Student: The site on this target, the N-terminal domain of the RsbT co-antagonist protein RsbRD from Chlorobiaceae, mixes oily side chains with charged and polar ones. How does a 64-residue minibinder cover the first kind while accommodating the second?

The target is: MSTTWDRVIRENRNEILRRWQEGVLDLFSEKIAPGSPIGAALADGMGMILDGFALGSERCSDGLERVARILAVHPIRPSRSMSMFMHLKTILLSVAPDGADSEACSSRIETLTLEAFDSFMAHREKIYQLKVEEALGRMHMLQRSVQS

The starting binder is: MNKEELVKAFKELLKKNGIYKESYDGDIEYLAESILIIFPDESDEVLKKIAKLQADIYFGDIDD

Computed backbone of the complex, before any changes:
């Protein structure tokens, strides 16, 4: 996988990223400019994913976490958010030379989708845990007031 | 807190870190609205922590 796909991605990086970011920004209910804080942060994370794509899914983890954490606080269905990786697959296959290993690409996309979903849910769980910690802290403060 | 109060908290956080720009106002408003849609009825303290988490993602390390 790595040599051919690494070359395809490096030689087409700007076109792949531009098309991919456009598709991801279309998931949002309002128009997000590519150069805005949200747009730029998404592109940065997506660029990290592309740079690691041919090397292994573990090399994409920082980019996956960043993108997933951005998407987790926007009102986009999780399945719709994860569809960004199917869009990446379509883009990669469109720029690849004939004979490129499409099954290896598809397998990597499936792995990235599952790992992105894990990161998405982990971030939402972290946010819900903030609520739990706040409630426990209030109960602890109330117990101190009563006992002192 | 309401959307306007959360937007104000976001702007103050960015100003404290010297990175606020007026051109960010659209994204700040959209982010604040999105947070309140997904996490309704949260305390002010929790909402400010969520805002800081997202600001860290967009702008790098942020001190509150």
């Amino acid at each position: 996988m790595s040599t051919t796909w690494d070359r395809v991605i490096r030689e087409n990086r700007n076109e792949i990223l531009r098309r991919w970011q456009e598709g991801v920004l279309d998931l949002f209910s309002e128009k997000i400019a590519p150069g805005s804080p949200i747009g730029a942060a998404l592109a940065d994370g997506m660029g990290m994913i592309l740079d690691g794509f041919a090397l292994g899914s573990e090399r994409c983890s920082d980019g996956l976490e960043r993108v997933a954490r951005i998407l987790a606080v926007h009102p986009i269905r999780p399945s719709r958010s994860m569809s960004m990786f199917m869009h990446l697959k379509t883009i990669l296959l469109s720029v690849a030379p004939d004979g490129a290993d499409s099954e290896a690409c598809s397998s990597r996309i499936e792995t990235l989708t599952l790992e992105a979903f894990d990161s998405f849910m982990a971030h939402r769980e972290k946010i819900y845990q903030l609520k739990v910690e706040e409630a426990l802290g209030r109960m602890h403060m109330l117990q101190r007031s009563v006992q002192s | 807190m309401n959307k306007e109060e959360l937007v104000k908290a976001f702007k103050e956080l960015l100003k404290k870190n010297g990175i606020y720009k007026e051109s960010y106002d659209g994204d700040i408003e959209y982010l604040a609205e999105s947070i309140l849609i997904i996490f309704p009825d949260e305390s002010d303290e929790v909402l400010k922590k969520i805002a800081k988490l997202q600001a860290d993602i967009y702008f790098g390390d942020i001190d509150d």

Tutor: We can compare variants, each with one replacement, against the parent, the best design so far. Structures and outcomes alike come from computer prediction, with no experiment behind them.

Student: The binder's Glu42, in a loop, rests against the target's Lys131 and forms a salt bridge with it. What does Glu42→Lys do?

Tutor: Predicted binding is reduced, and the variant has no reliable placement on the target. Putting a positive charge beside Lys131 probably turns attraction into repulsion.

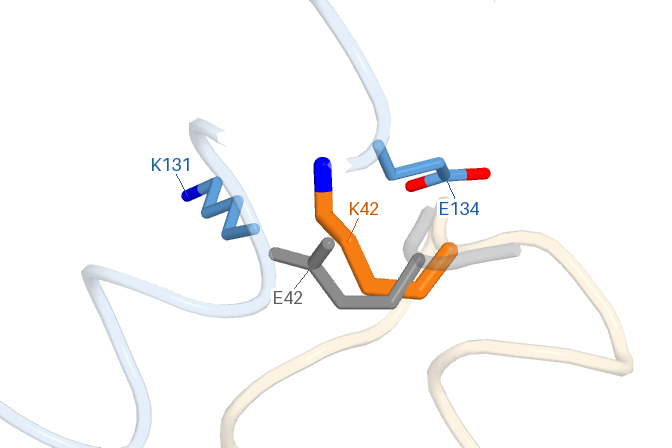
Glu42→Lys near the target's Lys131 and Glu134, with the old side chain gray, the new one orange and target residues blue. The close-ups each come from a single predicted structure, whose polar contacts are dashed; some don't hold up in repeat predictions, and the text doesn't count them.

Student: Ile50, in the binder's third helix, lies against the target's Ile127. What about Ile50→Asp?

Tutor: This reduces predicted binding and leaves the arrangement uncertain. Aspartate likely pays to shed water beside an oily partner that offers it no hydrogen bond.

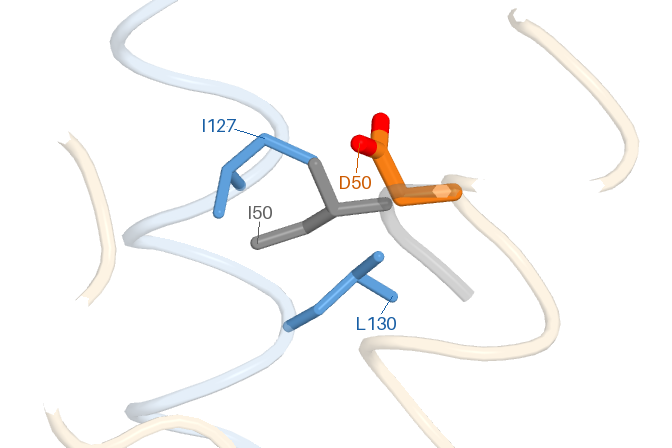
Ile50→Asp with the target's Ile127 and Leu130.

Student: The binder's loop residue Ile19 makes no consistent target contact. How does Ile19→Lys fare?

Tutor: Predicted binding is improved, so this variant becomes the parent. Lysine makes no consistent contact either. It may suit a water-facing loop better, but the interface doesn't explain the gain.

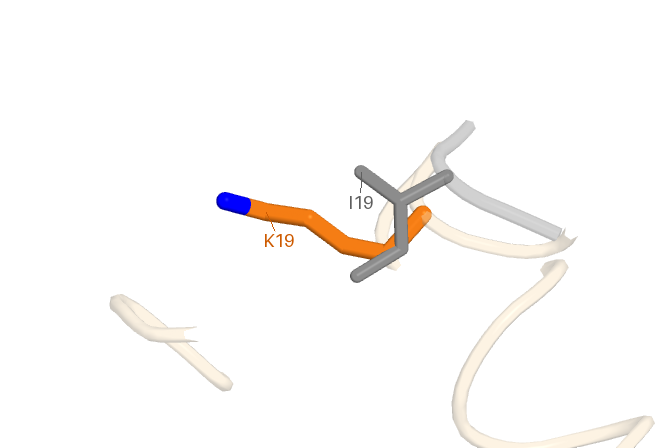
Ile19→Lys, with no target residue close enough to draw.

Student: Glu29, in the binder's second helix, also lacks a lasting target contact. And Glu29→Asp?

Tutor: Predicted binding is reduced, with no dependable model of the complex. Contacts give no explanation, though aspartate generally favors helices less than glutamate does.

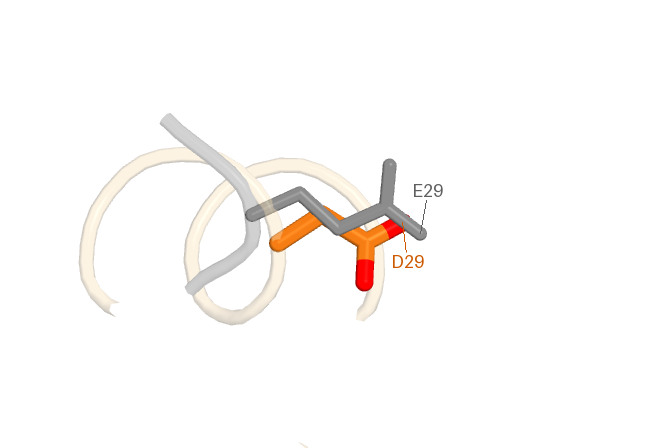
Glu29→Asp, with no target residue near enough to show.

Student: In that same helix, Tyr24 leans on the target's Pro37. What follows from Tyr24→Leu?

Tutor: Predicted binding is greatly reduced, and the binder's position becomes unclear. Aromatic faces stack well against proline rings, and leucine, although hydrophobic, probably cannot reproduce that fit.

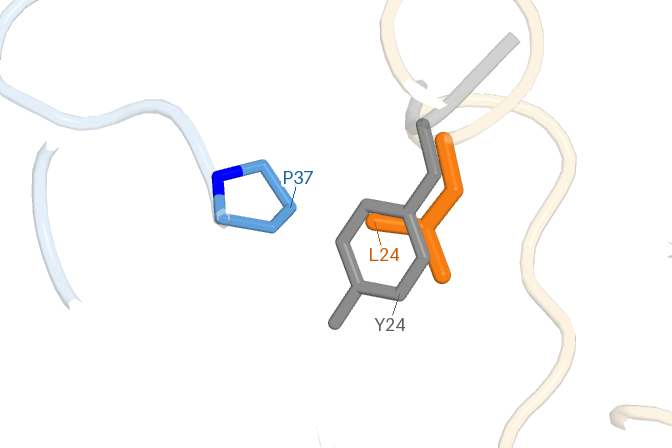
Tyr24→Leu beside the target's Pro37.

Student: The binder's Tyr58, in the third helix, touches the target's Ile38, Ala41 and Ile70 and hydrogen-bonds to its His74. What happens with Tyr58→Phe?

Tutor: Predicted binding is sharply reduced, and no convincing complex emerges. Only the hydroxyl is removed, which suggests that it matters in this parent, perhaps through the bond to His74.

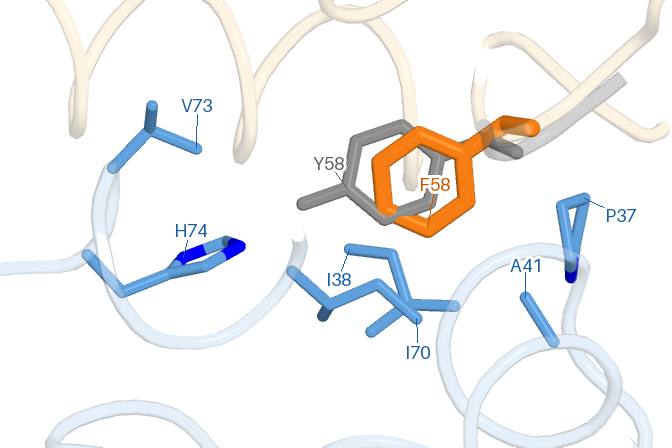
Tyr58→Phe among the target's Ile38, Ala41, Ile70 and His74.

Student: Tyr30, in the binder's second helix, contacts the target's Phe28, Glu30, Ile32 and His74, and hydrogen-bonds to both the backbone and side chain of its Ser29. What about Tyr30→Gln?

Tutor: The variant's predicted binding is much reduced, and its placement is doubtful. Glutamine can form hydrogen bonds, but presumably lacks the broad surface needed to meet so many neighbors.

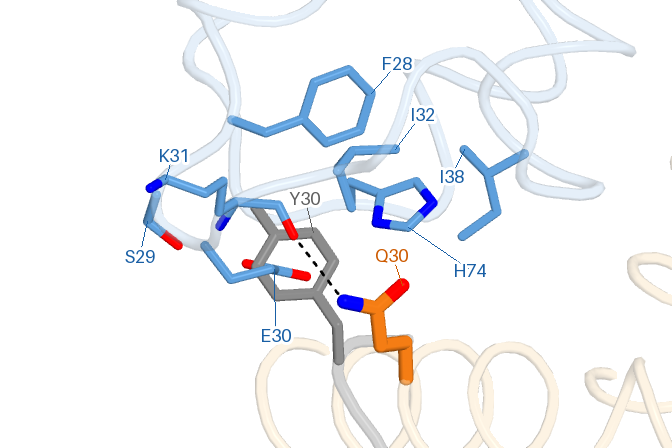
Tyr30→Gln with the target's Phe28, Ser29, Glu30, Ile32 and His74.

Student: The binder's Lys49 lies along the target's Leu130. How does Lys49→Pro turn out?

Tutor: Predicted binding is strongly reduced, with no trustworthy structure for the pair. Proline lacks a backbone NH and probably distorts the third helix, so this says little about needing lysine itself.

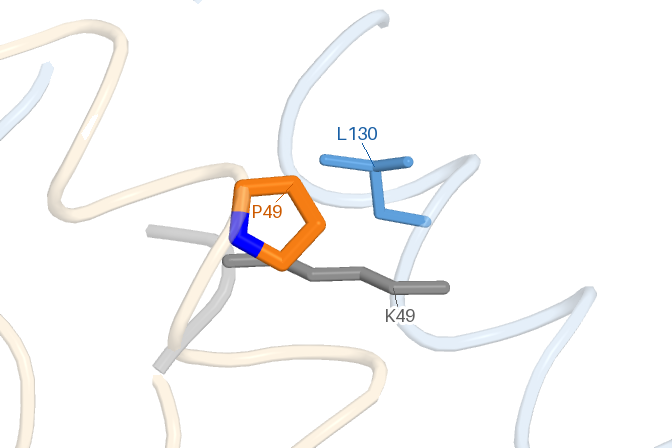
Lys49→Pro next to the target's Leu130.

Student: Back at the binder's Tyr58, with its oily neighbors and its bond to the target's His74, what does Tyr58→His do?

Tutor: It reduces predicted binding, though less severely than phenylalanine, and again the fit is unresolved. Histidine keeps a polar group but is smaller, so tyrosine may supply a combination of reach and polarity that neither substitute matches.

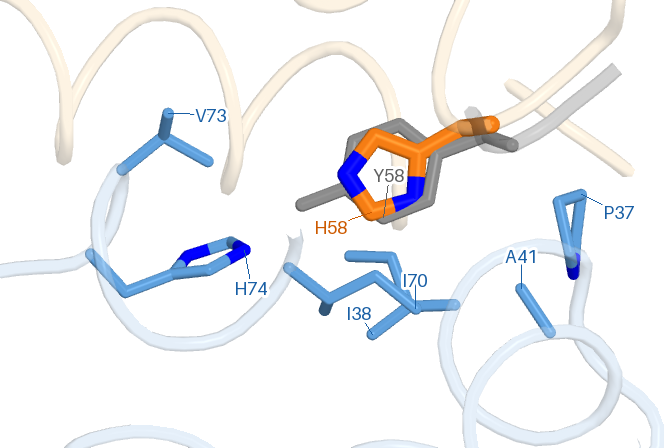
Tyr58→His among the target's Ile38, Ala41, Ile70 and His74.

Student: Gln54, in the binder's third helix, touches the target's Val73 and hydrogen-bonds to its His123. And Gln54→Tyr?

Tutor: Predicted binding is reduced, and the binder cannot be placed with confidence. A rigid ring may crowd this spot and miss the hydrogen bond that the slimmer amide makes.

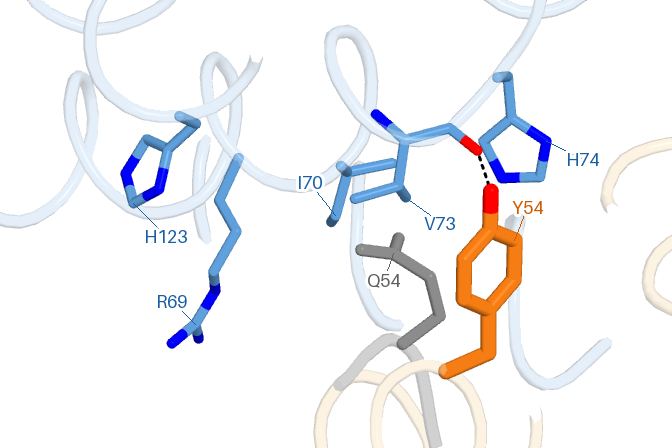
Gln54→Tyr with the target's Arg69, Val73 and His123.

Student: The parent still has Glu42, paired with the target's Lys131. What comes of Glu42→Met?

Tutor: Predicted binding is greatly improved, and this becomes the parent, carrying Lys19 along. Methionine gives up the salt bridge but nestles against the target's Tyr128 and Lys131, probably using the ring of one and the hydrocarbon stem of the other.

Elsewhere, the binder's Ser43 gains a hydrogen bond to the target's Glu134, while the target's His74 loses its contact with the binder's Ile38 and its bond to the binder's Tyr58. That bond is apparently dispensable here, so it may not fully explain the preference for tyrosine.

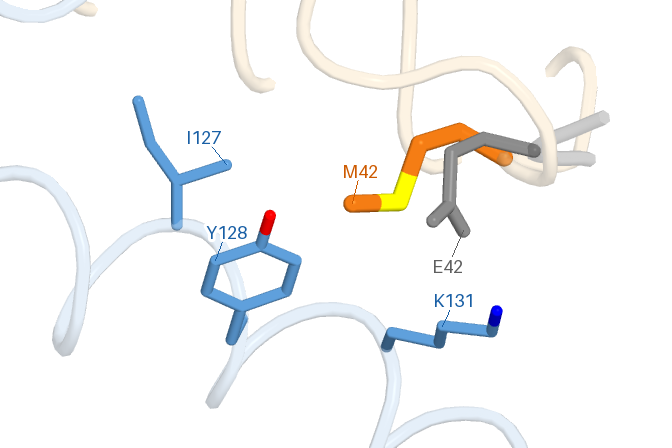
Glu42→Met with the target's Ile127, Tyr128 and Lys131.

Student: Ile37, in the binder's second helix, sits against the target's Pro75. What about Ile37→Glu?

Tutor: Predicted binding is reduced. Glutamate still touches Pro75, but a charged group is likely a poorer partner for that nonpolar ring. Keeping a contact doesn't guarantee keeping its value.

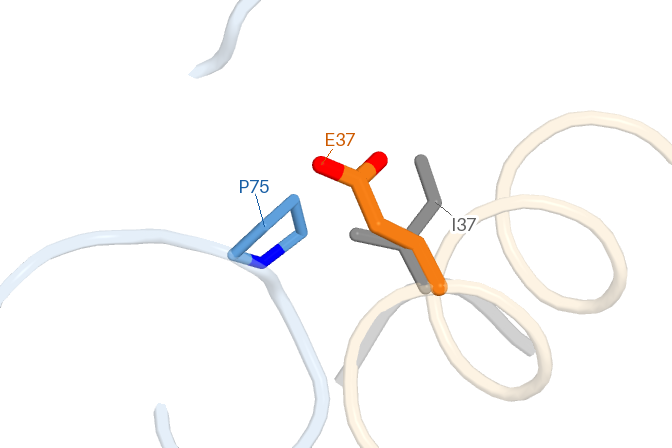
Ile37→Glu beside the target's Pro75.

Student: The binder's Met42 now rests on the target's Tyr128 and Lys131. How does Met42→Ala compare?

Tutor: Predicted binding is heavily reduced, leaving no reliable arrangement. Alanine is probably too short to reach them. Taken with glutamate and lysine, this suggests that the position favors a side chain both long and uncharged.

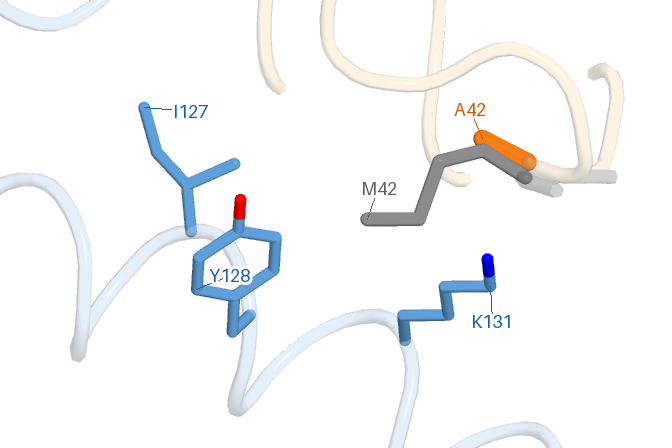
Met42→Ala with the target's Ile127, Tyr128 and Lys131.

Student: Next door in the binder's loop, Asp41 hydrogen-bonds through its backbone to the target's Lys131. What does Asp41→Trp give?

Tutor: It gives greatly reduced predicted binding. Tryptophan lies against the target's Tyr128 and Lys131, the backbone bond disappears, and the binder's Ile38 regains contact with the target's His74. The bulky ring may disturb the loop or compete with the binder's Met42 for the same surface.

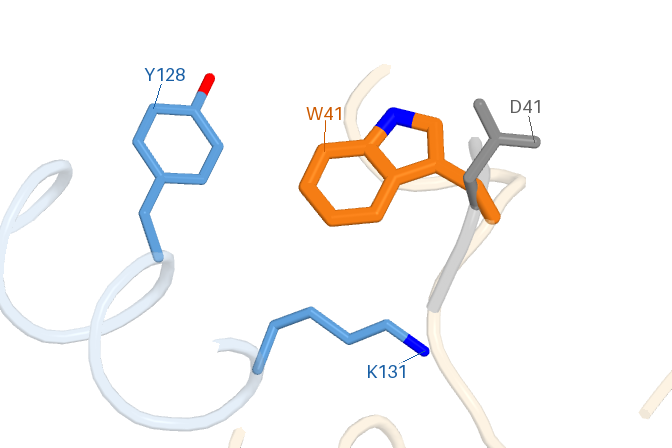
Asp41→Trp with the target's Tyr128 and Lys131.

Student: The binder's Tyr30 still bonds to the target's Ser29 and touches its Phe28, Glu30, Ile32 and His74. What about Tyr30→Lys?

Tutor: Predicted binding is sharply reduced, and the complex is poorly defined. Lysine could in principle pair with the target's Glu30, but like glutamine, it seems unable to stand in for the ring and hydroxyl.

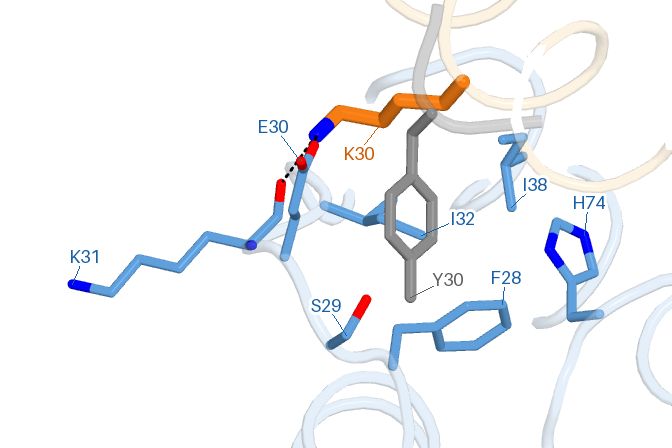
Tyr30→Lys with the target's Phe28, Ser29, Glu30, Ile32 and His74.

Student: Glu33, in the binder's second helix, sits near the target's Glu30, another negative charge. What happens with Glu33→Lys?

Tutor: Predicted binding is essentially unchanged, so the parent stays. Lysine does form a salt bridge with that glutamate, but water may screen the pair enough that it adds little.

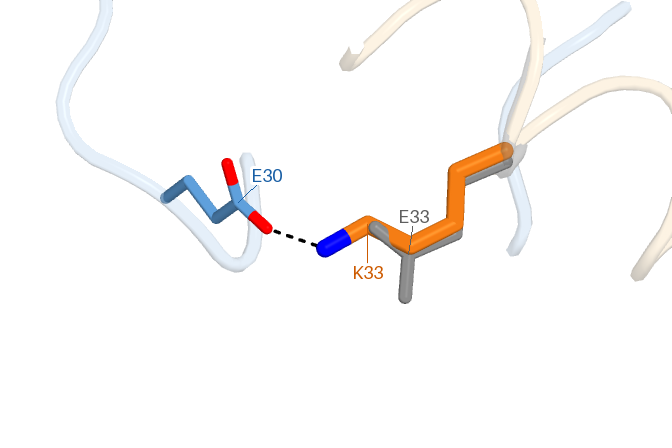
Glu33→Lys beside the target's Glu30.

Student: Asp61, in the binder's tail, has no regular target contact. And Asp61→Pro?

Tutor: This leaves predicted binding about unchanged, and it isn't kept. Proline has no regular contact either. The binder's Leu53 gains a backbone hydrogen bond to the target's Arg69 and a contact with its Ile127, and the binder's Asp56 forms a salt bridge with Arg69, all without clear benefit. A tail probably accommodates proline more easily than a helix does.

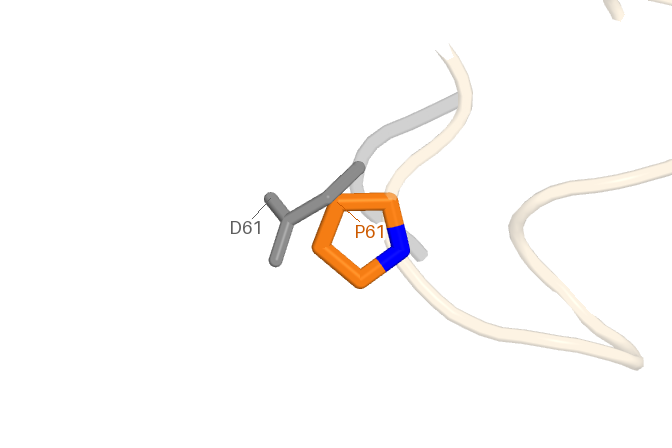
Asp61→Pro, with no target residue close enough to appear.

Student: Which design is best overall?

Tutor: The one carrying Ile19→Lys and Glu42→Met. Its predicted binding is greatly improved over the start, and its interface is modelled with confidence.

Its sequence is: MNKEELVKAFKELLKKNGKYKESYDGDIEYLAESILIIFPDMSDEVLKKIAKLQADIYFGDIDD

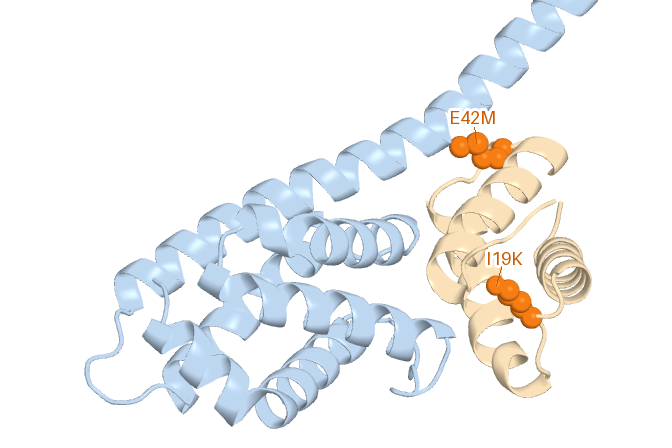
The whole final complex, with the target pale blue, the binder pale orange and the side chains that differ from the start as orange spheres.

Student: So what does this target want from a binder?

Tutor: The predictions favor three binder tyrosines: Tyr24 on the target's Pro37, Tyr30 at its loop around Ser29, and Tyr58 against its Ile38, Ala41 and Ile70. They favor hydrophobic Ile37 and Ile50 facing the target's Pro75 and Ile127, and a slim, polar Gln54 reaching its His123. At binder position 42, they prefer a long, uncharged side chain across the target's Tyr128 and Lys131, even over a salt bridge. Away from the interface, they prefer lysine at binder position 19 and glutamate at 29.

They argue against charges on the oily contacts, lysine or alanine at binder position 42, tryptophan at 41, and proline within the third helix. Extra contacts or salt bridges alone don't ensure better predicted binding.